# Shaping a nanobody against acyl-ACP--UDP-N-acetylglucosamine O-acyltransferase

The target is a bacterial acyl-ACP--UDP-N-acetylglucosamine O-acyltransferase.

Target sequence: MKIHPTAIIDPKAELHETVEVGPYSVIDADVQIGAGTVIETHVRIYSGSRIGKFNRIHHATAIGGPPQNVGWDLNIKSGCIIGDNNVMREYFNMHRSQEEGGHTTIGNGCFLMENVTVSHDSHLGNNVIMVHAAATSGHVDIQDNAFVSGLSAIHQFCTIGENSMIGGCSKIVKDIPPYATADGNPATVIGLNAIGLKRAGFSPEARKKIKDAYKVIYHSNLNISQALKQLAEENDPSPEVQKIRNFFEKSERGVTDHR

Starting nanobody, numbered sequentially rather than by an antibody scheme: QVQLQESGGGLEQPGGSLRLSCATSGVIFVISSMGWYRQAPGKQRELVATFYRTGRTKYADFVEGRFTISRDNAKNTVYLQMNGLRPEDTAVYYCHADELILETGEEAHYWGQGTQVTVSS

Predicted structure:
């Protein structure tokens, strides 16, 4: 176990023997860190954090600090869960859940750049990219393979659909549907995440079915209820079309309009 | 500095197997697609298999289920398991990385030096 002498690690912390801890990092009791994870300099890991395998945690990252809500009870016991193979770049910040026994979560294979913030009770799926200074408010869900460009801000309780892209400097105030590109302040849907879908390995056939579904939803002179009924009647077995239908049906905040 | 180093090539009989490895340094696997290409004498370099950053895979039609690409993020290594080898598979096999430059949206392409696979006729 390669631990720099200046690191302060509570003796009750549970670090796998292969974990590396760099200078001036501070790790609380009630922390678990899996094999192969590397913690660089000046990293702060608060009590209640569970961190998986083969993560790279860069300089000045803070994981599991208290929520930013004014008046939040500091005696509430909560934490963060981070999966495997994630990269958290310099000054990444992740707050613990507001709720007793709750967790803010990040899945696997995410790339979270400098000064990104994942606020309390947010849940990131797998392979999420957040570019520098992008931030969630509380209770934000970011689904698999979503791409959040730099300096974008996501309002509380929004869901960012799988394989979607958010343009730089955007303000997200409603749900972003899967496979879409959204941009602006406030953001609107501006089209499909075509390049991202191709780079994610979606076949031309799958991309066409996505396009056709969104033609019904956004470009057919139907309201959302009518569009979803038409898609249901078409009964396309494509997993992508079914995920689009389900996303719109489940949305509580409403889904972002097309420009 | 990005480096890709292939190994595991060699001489094999028809129907045999080889496992190619590509050790990488300087590649950020979580934002990169990894792939294998091949080039036979007098032919253009052609895609063999791709492992997208999302875990999806794609194979050229000529693979016909015989090859499997995989990735070990912990070891920064990409593999190509080659079964059912045929003389037509004789080529230099190249490891390839397609890394997204997040600041510009541009793509950076990196290539290894290649490893020779020879399947006797």
């Amino acid at each position: 176990m390669k631990i720099h002498p200046t690191a302060i690690i509570d003796p009750k912390a549970e670090l796998h023997e292969t974990v590396e801890v760099g200078p001036y990092s501070v790790i609380d009791a009630d922390v678990q860190i899996g094999a192969g994870t590397v913690i660089e300099t000046h990293v702060r890991i608060y009590s209640g954090s569970r961190i998986g395998k083969f993560n790279r945690i860069h300089h000045a990252t803070a994981i599991g600090g208290p929520p930013q809500n004014v008046g939040w009870d500091l005696n509430i016991k909560s934490g963060c869960i981070i999966g495997d193979n994630n990269v958290m770049r310099e000054y990444f910040n992740m707050h613990r859940s507001q709720e007793e026994g709750g967790h803010t979560t990040i899945g696997n294979g995410c790339f979270l750049m400098e000064n990104v913030t994942v606020s309390h009770d947010s849940h990131l799926g797998n392979n999420v990219i957040m570019v520098h200074a992008a931030a969630t408010s509380g209770h934000v869900d970011i689904q698999d393979n979503a791409f959040v460009s730099g300096l974008s801000a996501i309002h509380q309780f929004c869901t960012i659909g799988e394989n979607s892209m958010i343009g730089g400097c955007s303000k997200i105030v409603k749900d972003i549907p899967p496979y879409a590109t959204a941009d602006g302040n406030p953001a609107t849907v501006i089209g499909l995440n075509a390049i991202g879908l191709k780079r994610a390995g979606f076949s031309p056939e799958a991309r066409k079915k996505i396009k056709d579904a969104y033609k019904v939803i956004y470009h057919s002179n139907l309201n959302i209820s009518q569009a979803l009924k038409q898609l249901a009647e078409e009964n396309d077995p494509s997993p992508e079309v079914q995920k689009i239908r389900n996303f719109f049906e489940k949305s509580e905040r409403g889904v972002t309009d097309h420009r | 500095q990005v480096q890709l180093q292939e190994s595991g090539g060699g001489l094999e009989q028809p129907g045999g197997s080889l496992r190619l490895s590509c050790a990488t340094s300087g590649v950020i696997f979580v934002i990169s697609s990894m792939g294998w290409y091949r080039q036979a004498p007098g032919k253009q370099r052609e895609l063999v298999a791709t492992f997208y950053r999302t875990g999806r895979t794609k194979y050229a039609d000529f693979v016909e289920g015989r090859f499997t690409i995989s990735r070990d993020n912990a070891k920064n290594t990409v593999y190509l398991q080659m079964n059912g080898l045929r003389p037509e598979d004789t080529a230099v096999y190249y490891c390839h990385a397609d890394e997204l430059i997040l600041e510009t949206g541009e793509e950076a392409h990196y290539w290894g030096q290649g490893t020779q696979v020879t399947v006797s006729s």

All structures and binding outcomes here are computed predictions, not laboratory measurements.

## Y52P

Against the starting nanobody, which is the first template, the Y52P variant loses heavily on predicted affinity. In the template, Y52 of CDR2 lies against target R199, A200 and G201. With proline, the binder cannot be placed reliably. Proline removes the broad aromatic surface and constrains the backbone, and either effect could be responsible.

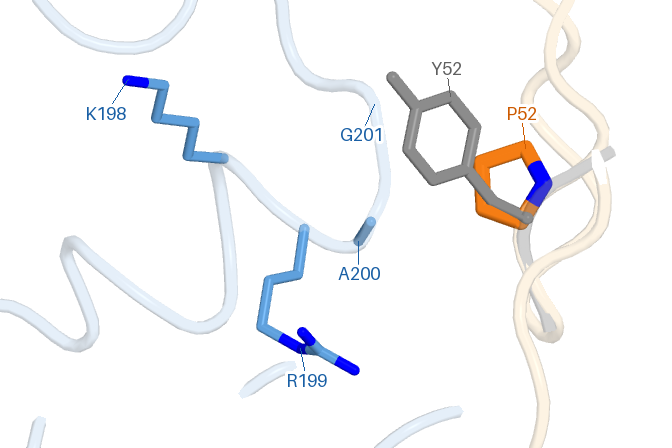
Y52P near target K198, R199, A200 and G201, with the old side chain in gray, the new one in orange and target residues in blue. Each close-up shows one of several predicted models, with close polar atoms joined by dashes; the discussion ignores those that don't recur across predictions.

## R53L

The R53L replacement sharply reduces predicted affinity for the target. Binder R53, also in CDR2, forms a hydrogen bond to the backbone of target N127 and rests on I129. Leucine offers hydrophobic surface but has neither the reach nor the side-chain donors of arginine. This may explain why the design has no dependable binding geometry.

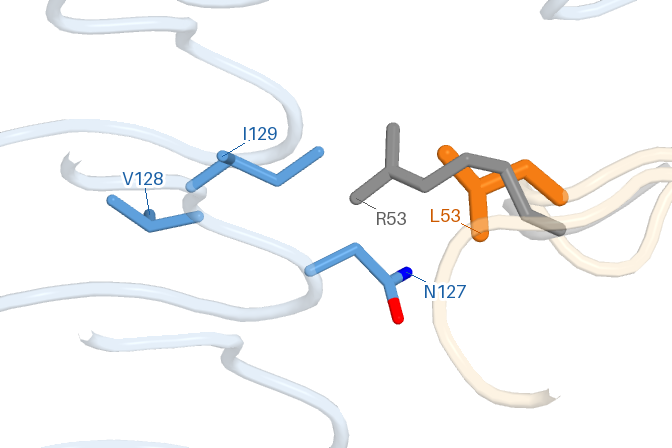
R53L beside target N127, V128 and I129.

## T54S

With T54S in place, modelled binding is about the same as for the template, which stays unchanged. Serine at this CDR2 position preserves both the packing against target A200 and the hydrogen bond to its backbone. Contact with target N145 disappears, while binder R53 gains packing against target N127. The threonine methyl group appears dispensable.

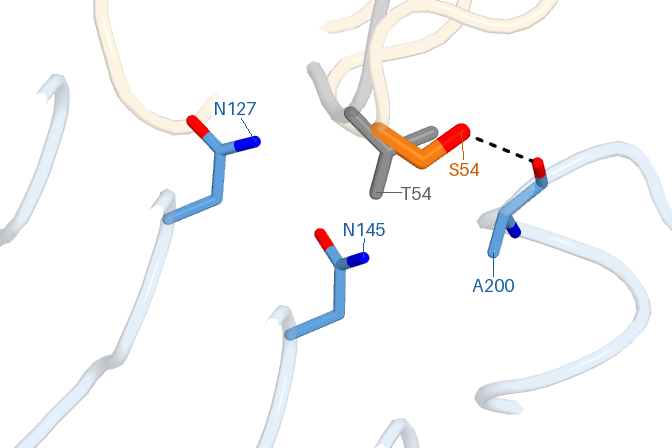
T54S with target N127, N145 and A200.

## V30K

On this prediction, V30K would make binding much weaker. V30 in the binder's CDR1 sits against the ring of target F111, and the lysine design yields no trustworthy arrangement of the complex. A long, charged side chain is probably a poor substitute for a compact hydrophobic one here, because burying its charge costs favorable interactions with water.

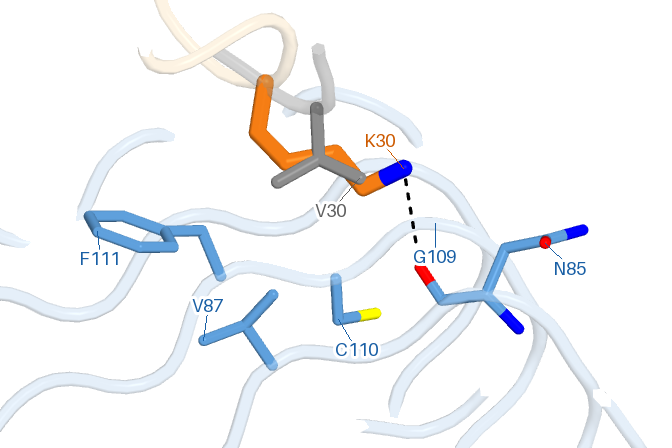
V30K among target N85, V87, G109, C110 and F111.

## I31Y/Y52M

For mutant I31Y/Y52M, predicted target binding is greatly diminished. In the template, I31 of CDR1 touches target F111, and Y52 covers target residues 199 to 201. The new design's placement is too uncertain to assign contacts. Tyrosine may crowd the first site, or flexible methionine may fail to replace a flat ring at the second, but the two effects cannot be separated.

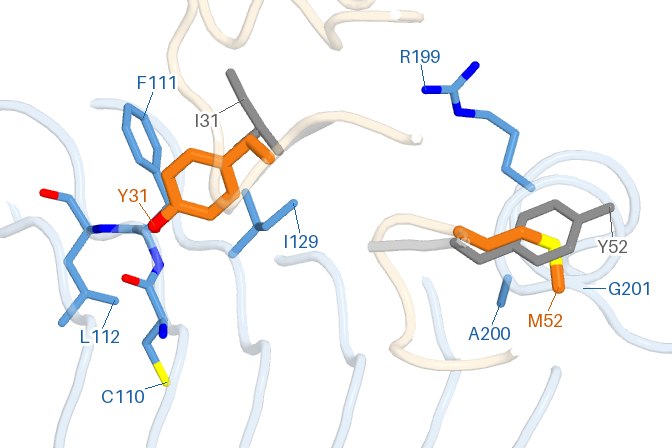
I31Y/Y52M laid onto the template's pose, with target residues including F111, I129, R199, A200 and G201.

## F29Y/T54S

In the F29Y/T54S variant, the association with the target is predicted to be stronger than in the template. F29 of CDR1 has no persistent target contact, whereas Y29 meets target F111. Binder S54 retains the hydrogen bond to target A200.

Elsewhere, binder R53 adds a hydrogen bond to the backbone of target G109 and packing against N127, and the backbone of binder G105 bonds to target R199. Binder I28 and I31 leave target F111, and binder D98 loses its salt bridge to R199. Since T54S alone is neutral, F29Y probably supplies the gain, by itself or together with serine. This design becomes the template.

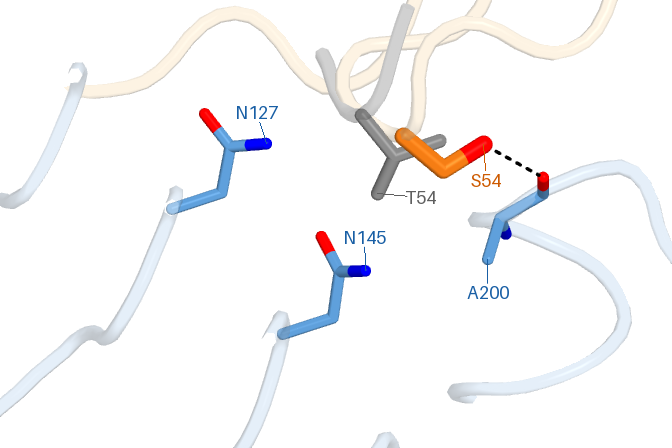
The T54S replacement of F29Y/T54S, with target N127, N145 and A200.

## Y52H/R53K

Against the template, the Y52H/R53K variant loses by a wide margin on computed affinity. Template Y52 lies along target R199 to G201, while R53 now bonds to the backbones of both target G109 and N127. No reliable complex emerges for the variant. Both replacements look conservative, but histidine is a smaller ring, and lysine lacks the spread of donors that helps arginine bridge two sites. Either shortfall could matter.

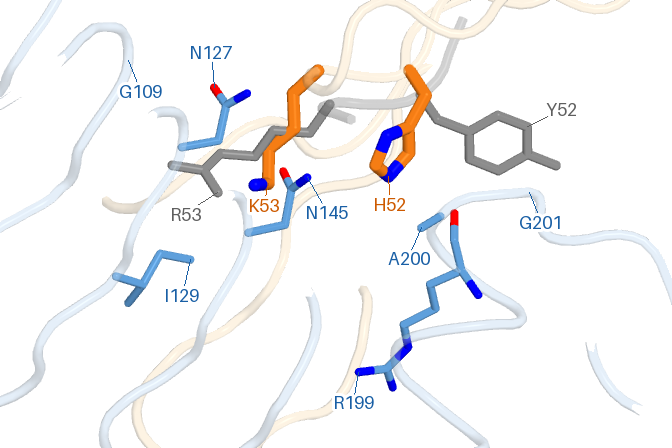
Y52H/R53K with target G109, N127, I129, N145 and R199 to G201.

## Y29I/S32Y

The Y29I/S32Y double replacement in CDR1 greatly reduces expected affinity for the target. Template Y29 contacts target F111 and S32 grazes R199, but neither new side chain makes a lasting contact. Binder V30 also loses target F111, and binder L102 loses both F111 and I129.

Binder I31 returns to F111, and binder D98 and L100 engage target R199, evidently without compensating. The pattern suggests that the hydrophobic contacts of positions 30 and 102 are worth more than those gained.

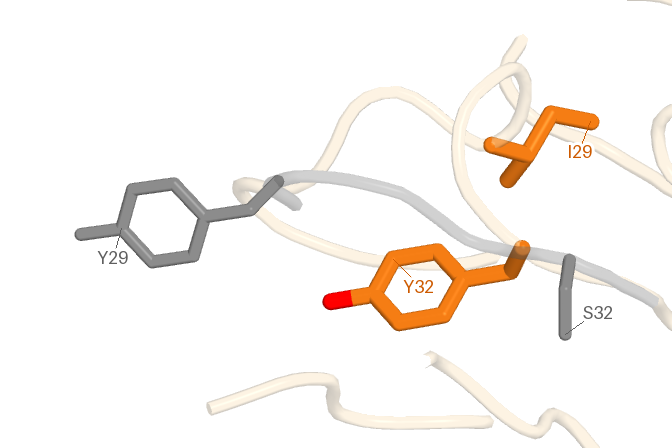
Y29I/S32Y with the template laid onto the new pose and no target residue near enough to be drawn.

## Y52I/L100F

With Y52I/L100F in place, predicted binding is far weaker than for the template. The replacements remove the tyrosine lying on target R199 to G201 and enlarge CDR3 residue L100, which touches target F147 in this template. The resulting complex is too uncertain to interpret. Phenylalanine may contribute, but proline, methionine, histidine and isoleucine at position 52 all accompany large losses, which suggests a preference for tyrosine.

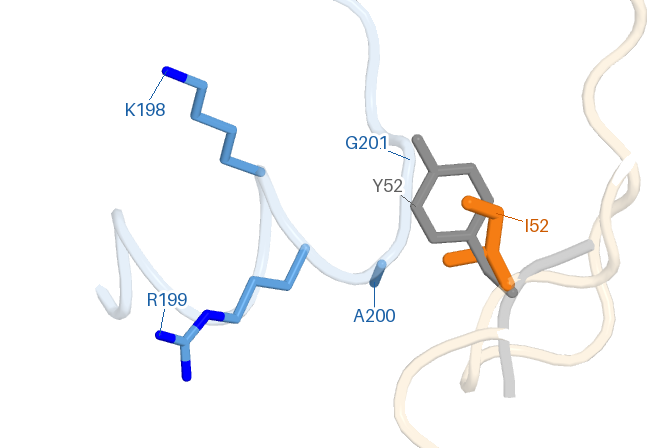
The Y52I replacement beside target K198, R199, A200 and G201.

## R56L

On this prediction, R56L would make binding weaker. R56 of CDR2 lies against target G201 and F202 and forms a salt bridge with E240, on a target helix. Leucine keeps the packing but cannot pair with the carboxylate. The missing charge is the likely cause, and a new hydrogen bond from the backbone of binder R53 to target N127 does not appear to offset it.

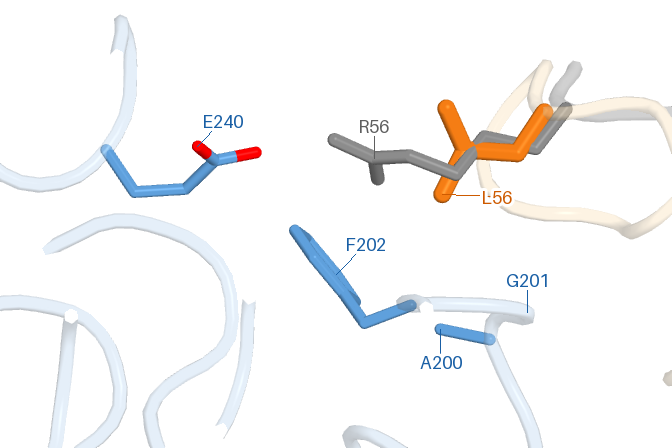
R56L with target A200, G201, F202 and E240.

## G105L

For mutant G105L, computed target binding is preserved. The backbone of this CDR3 residue bonds to target R199 with either glycine or leucine, and the new side chain also reaches target F147. The position appears to have room for a side chain, but the added hydrophobic contact brings no clear benefit. The template keeps glycine.

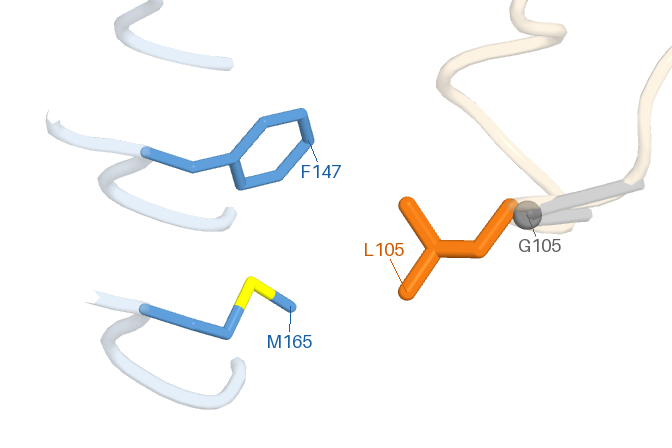
G105L near target F147 and M165.

## S32I/G105Q

In the S32I/G105Q variant, the modelled association with the target is stronger than in the template. Where binder S32 only brushes target R199, I32 packs against it, plausibly using the nonpolar stretch of the arginine side chain. Binder Q105 maintains the backbone hydrogen bond to the same residue. The visible change is at position 32, but neither replacement is tested alone, so the credit belongs to the pair. Both enter the template.

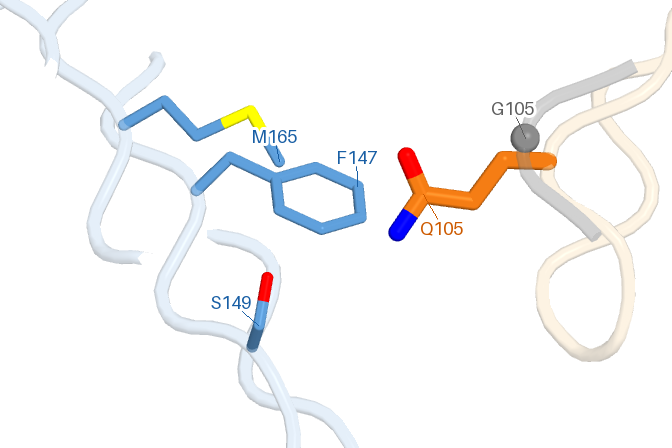
The G105Q replacement with target F147, S149 and M165.

## L102P

Against the template, the L102P variant wins on predicted affinity. Proline at this CDR3 position touches the same target residues as leucine: F111, M113, I129 and F147. In addition, binder V30 reaches target I129, and binder Q105 adds a side-chain hydrogen bond to target R199. Proline may hold the loop in a favorable shape while still supplying nonpolar surface. The replacement is carried forward.

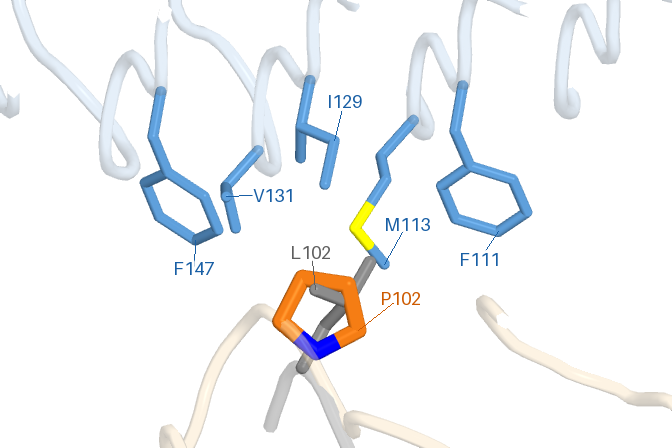
L102P among target F111, M113, I129, V131 and F147.

## Y29H

The Y29H replacement is neutral with respect to predicted affinity. In this template, binder Y29 makes only glancing contact with target F111, and histidine does the same. With so little of the ring engaged, the exchange seems to matter little, although the position took part in an earlier gain. Tyrosine is retained.

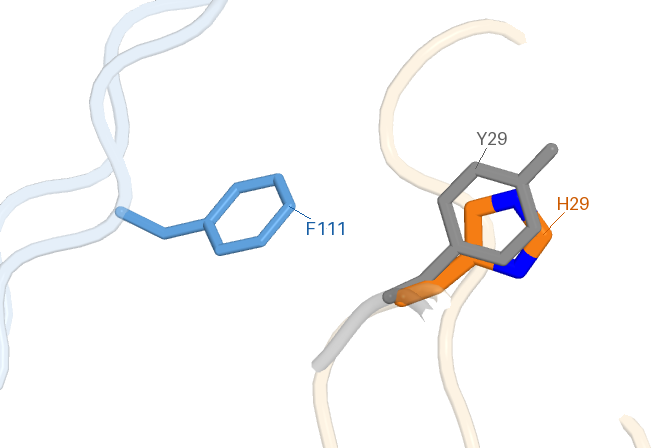
Y29H beside target F111.

## F29Y/S32I/T54S/L102P/G105Q

The best design combines these five replacements. It is predicted to bind far more strongly than the starting nanobody, and its interface is modelled with confidence.

Final sequence: QVQLQESGGGLEQPGGSLRLSCATSGVIYVIISMGWYRQAPGKQRELVATFYRSGRTKYADFVEGRFTISRDNAKNTVYLQMNGLRPEDTAVYYCHADELIPETQEEAHYWGQGTQVTVSS

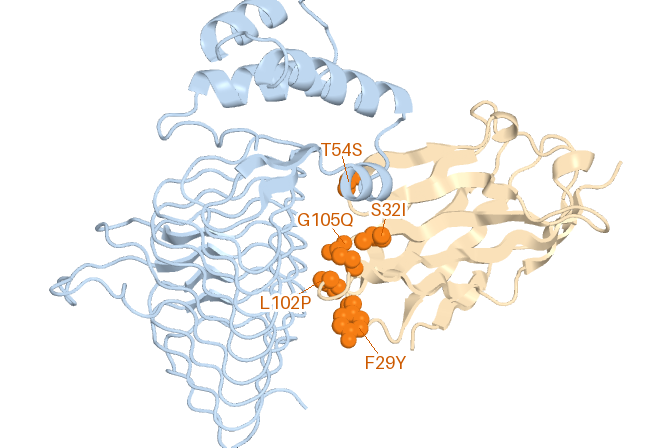
The whole final complex, with the target in pale blue, the binder in pale orange and the side chains that differ from the start as orange spheres.

## What the predictions favor

On the target's hydrophobic patch of F111, M113, I129 and F147, the predictions favor compact nonpolar side chains: valine at binder position 30 and proline at 102. Beside the patch, they favor arginine at 53, which can bond to the backbones of target G109 and N127 at once.

Along target R199 to F202, they favor tyrosine at binder position 52, a small hydroxyl side chain at 54, and arginine at 56 to pair with target E240. Target R199 itself is met by several kinds of chemistry, with packing from binder I32 and Y52, hydrogen bonds from Q105 and a salt bridge from E107, which is never varied.

There is some latitude, since binder position 54 accepts serine or threonine, 105 accommodates larger side chains, and 29 accepts histidine in the final setting. The predictions argue against lysine at 30, proline at 52 and leucine in place of the arginine at 53 or 56. Other replacements of Y52, lysine at 53, isoleucine at 29 and aromatic rings at 31, 32 or 100 also warrant caution, although that evidence comes only from paired replacements.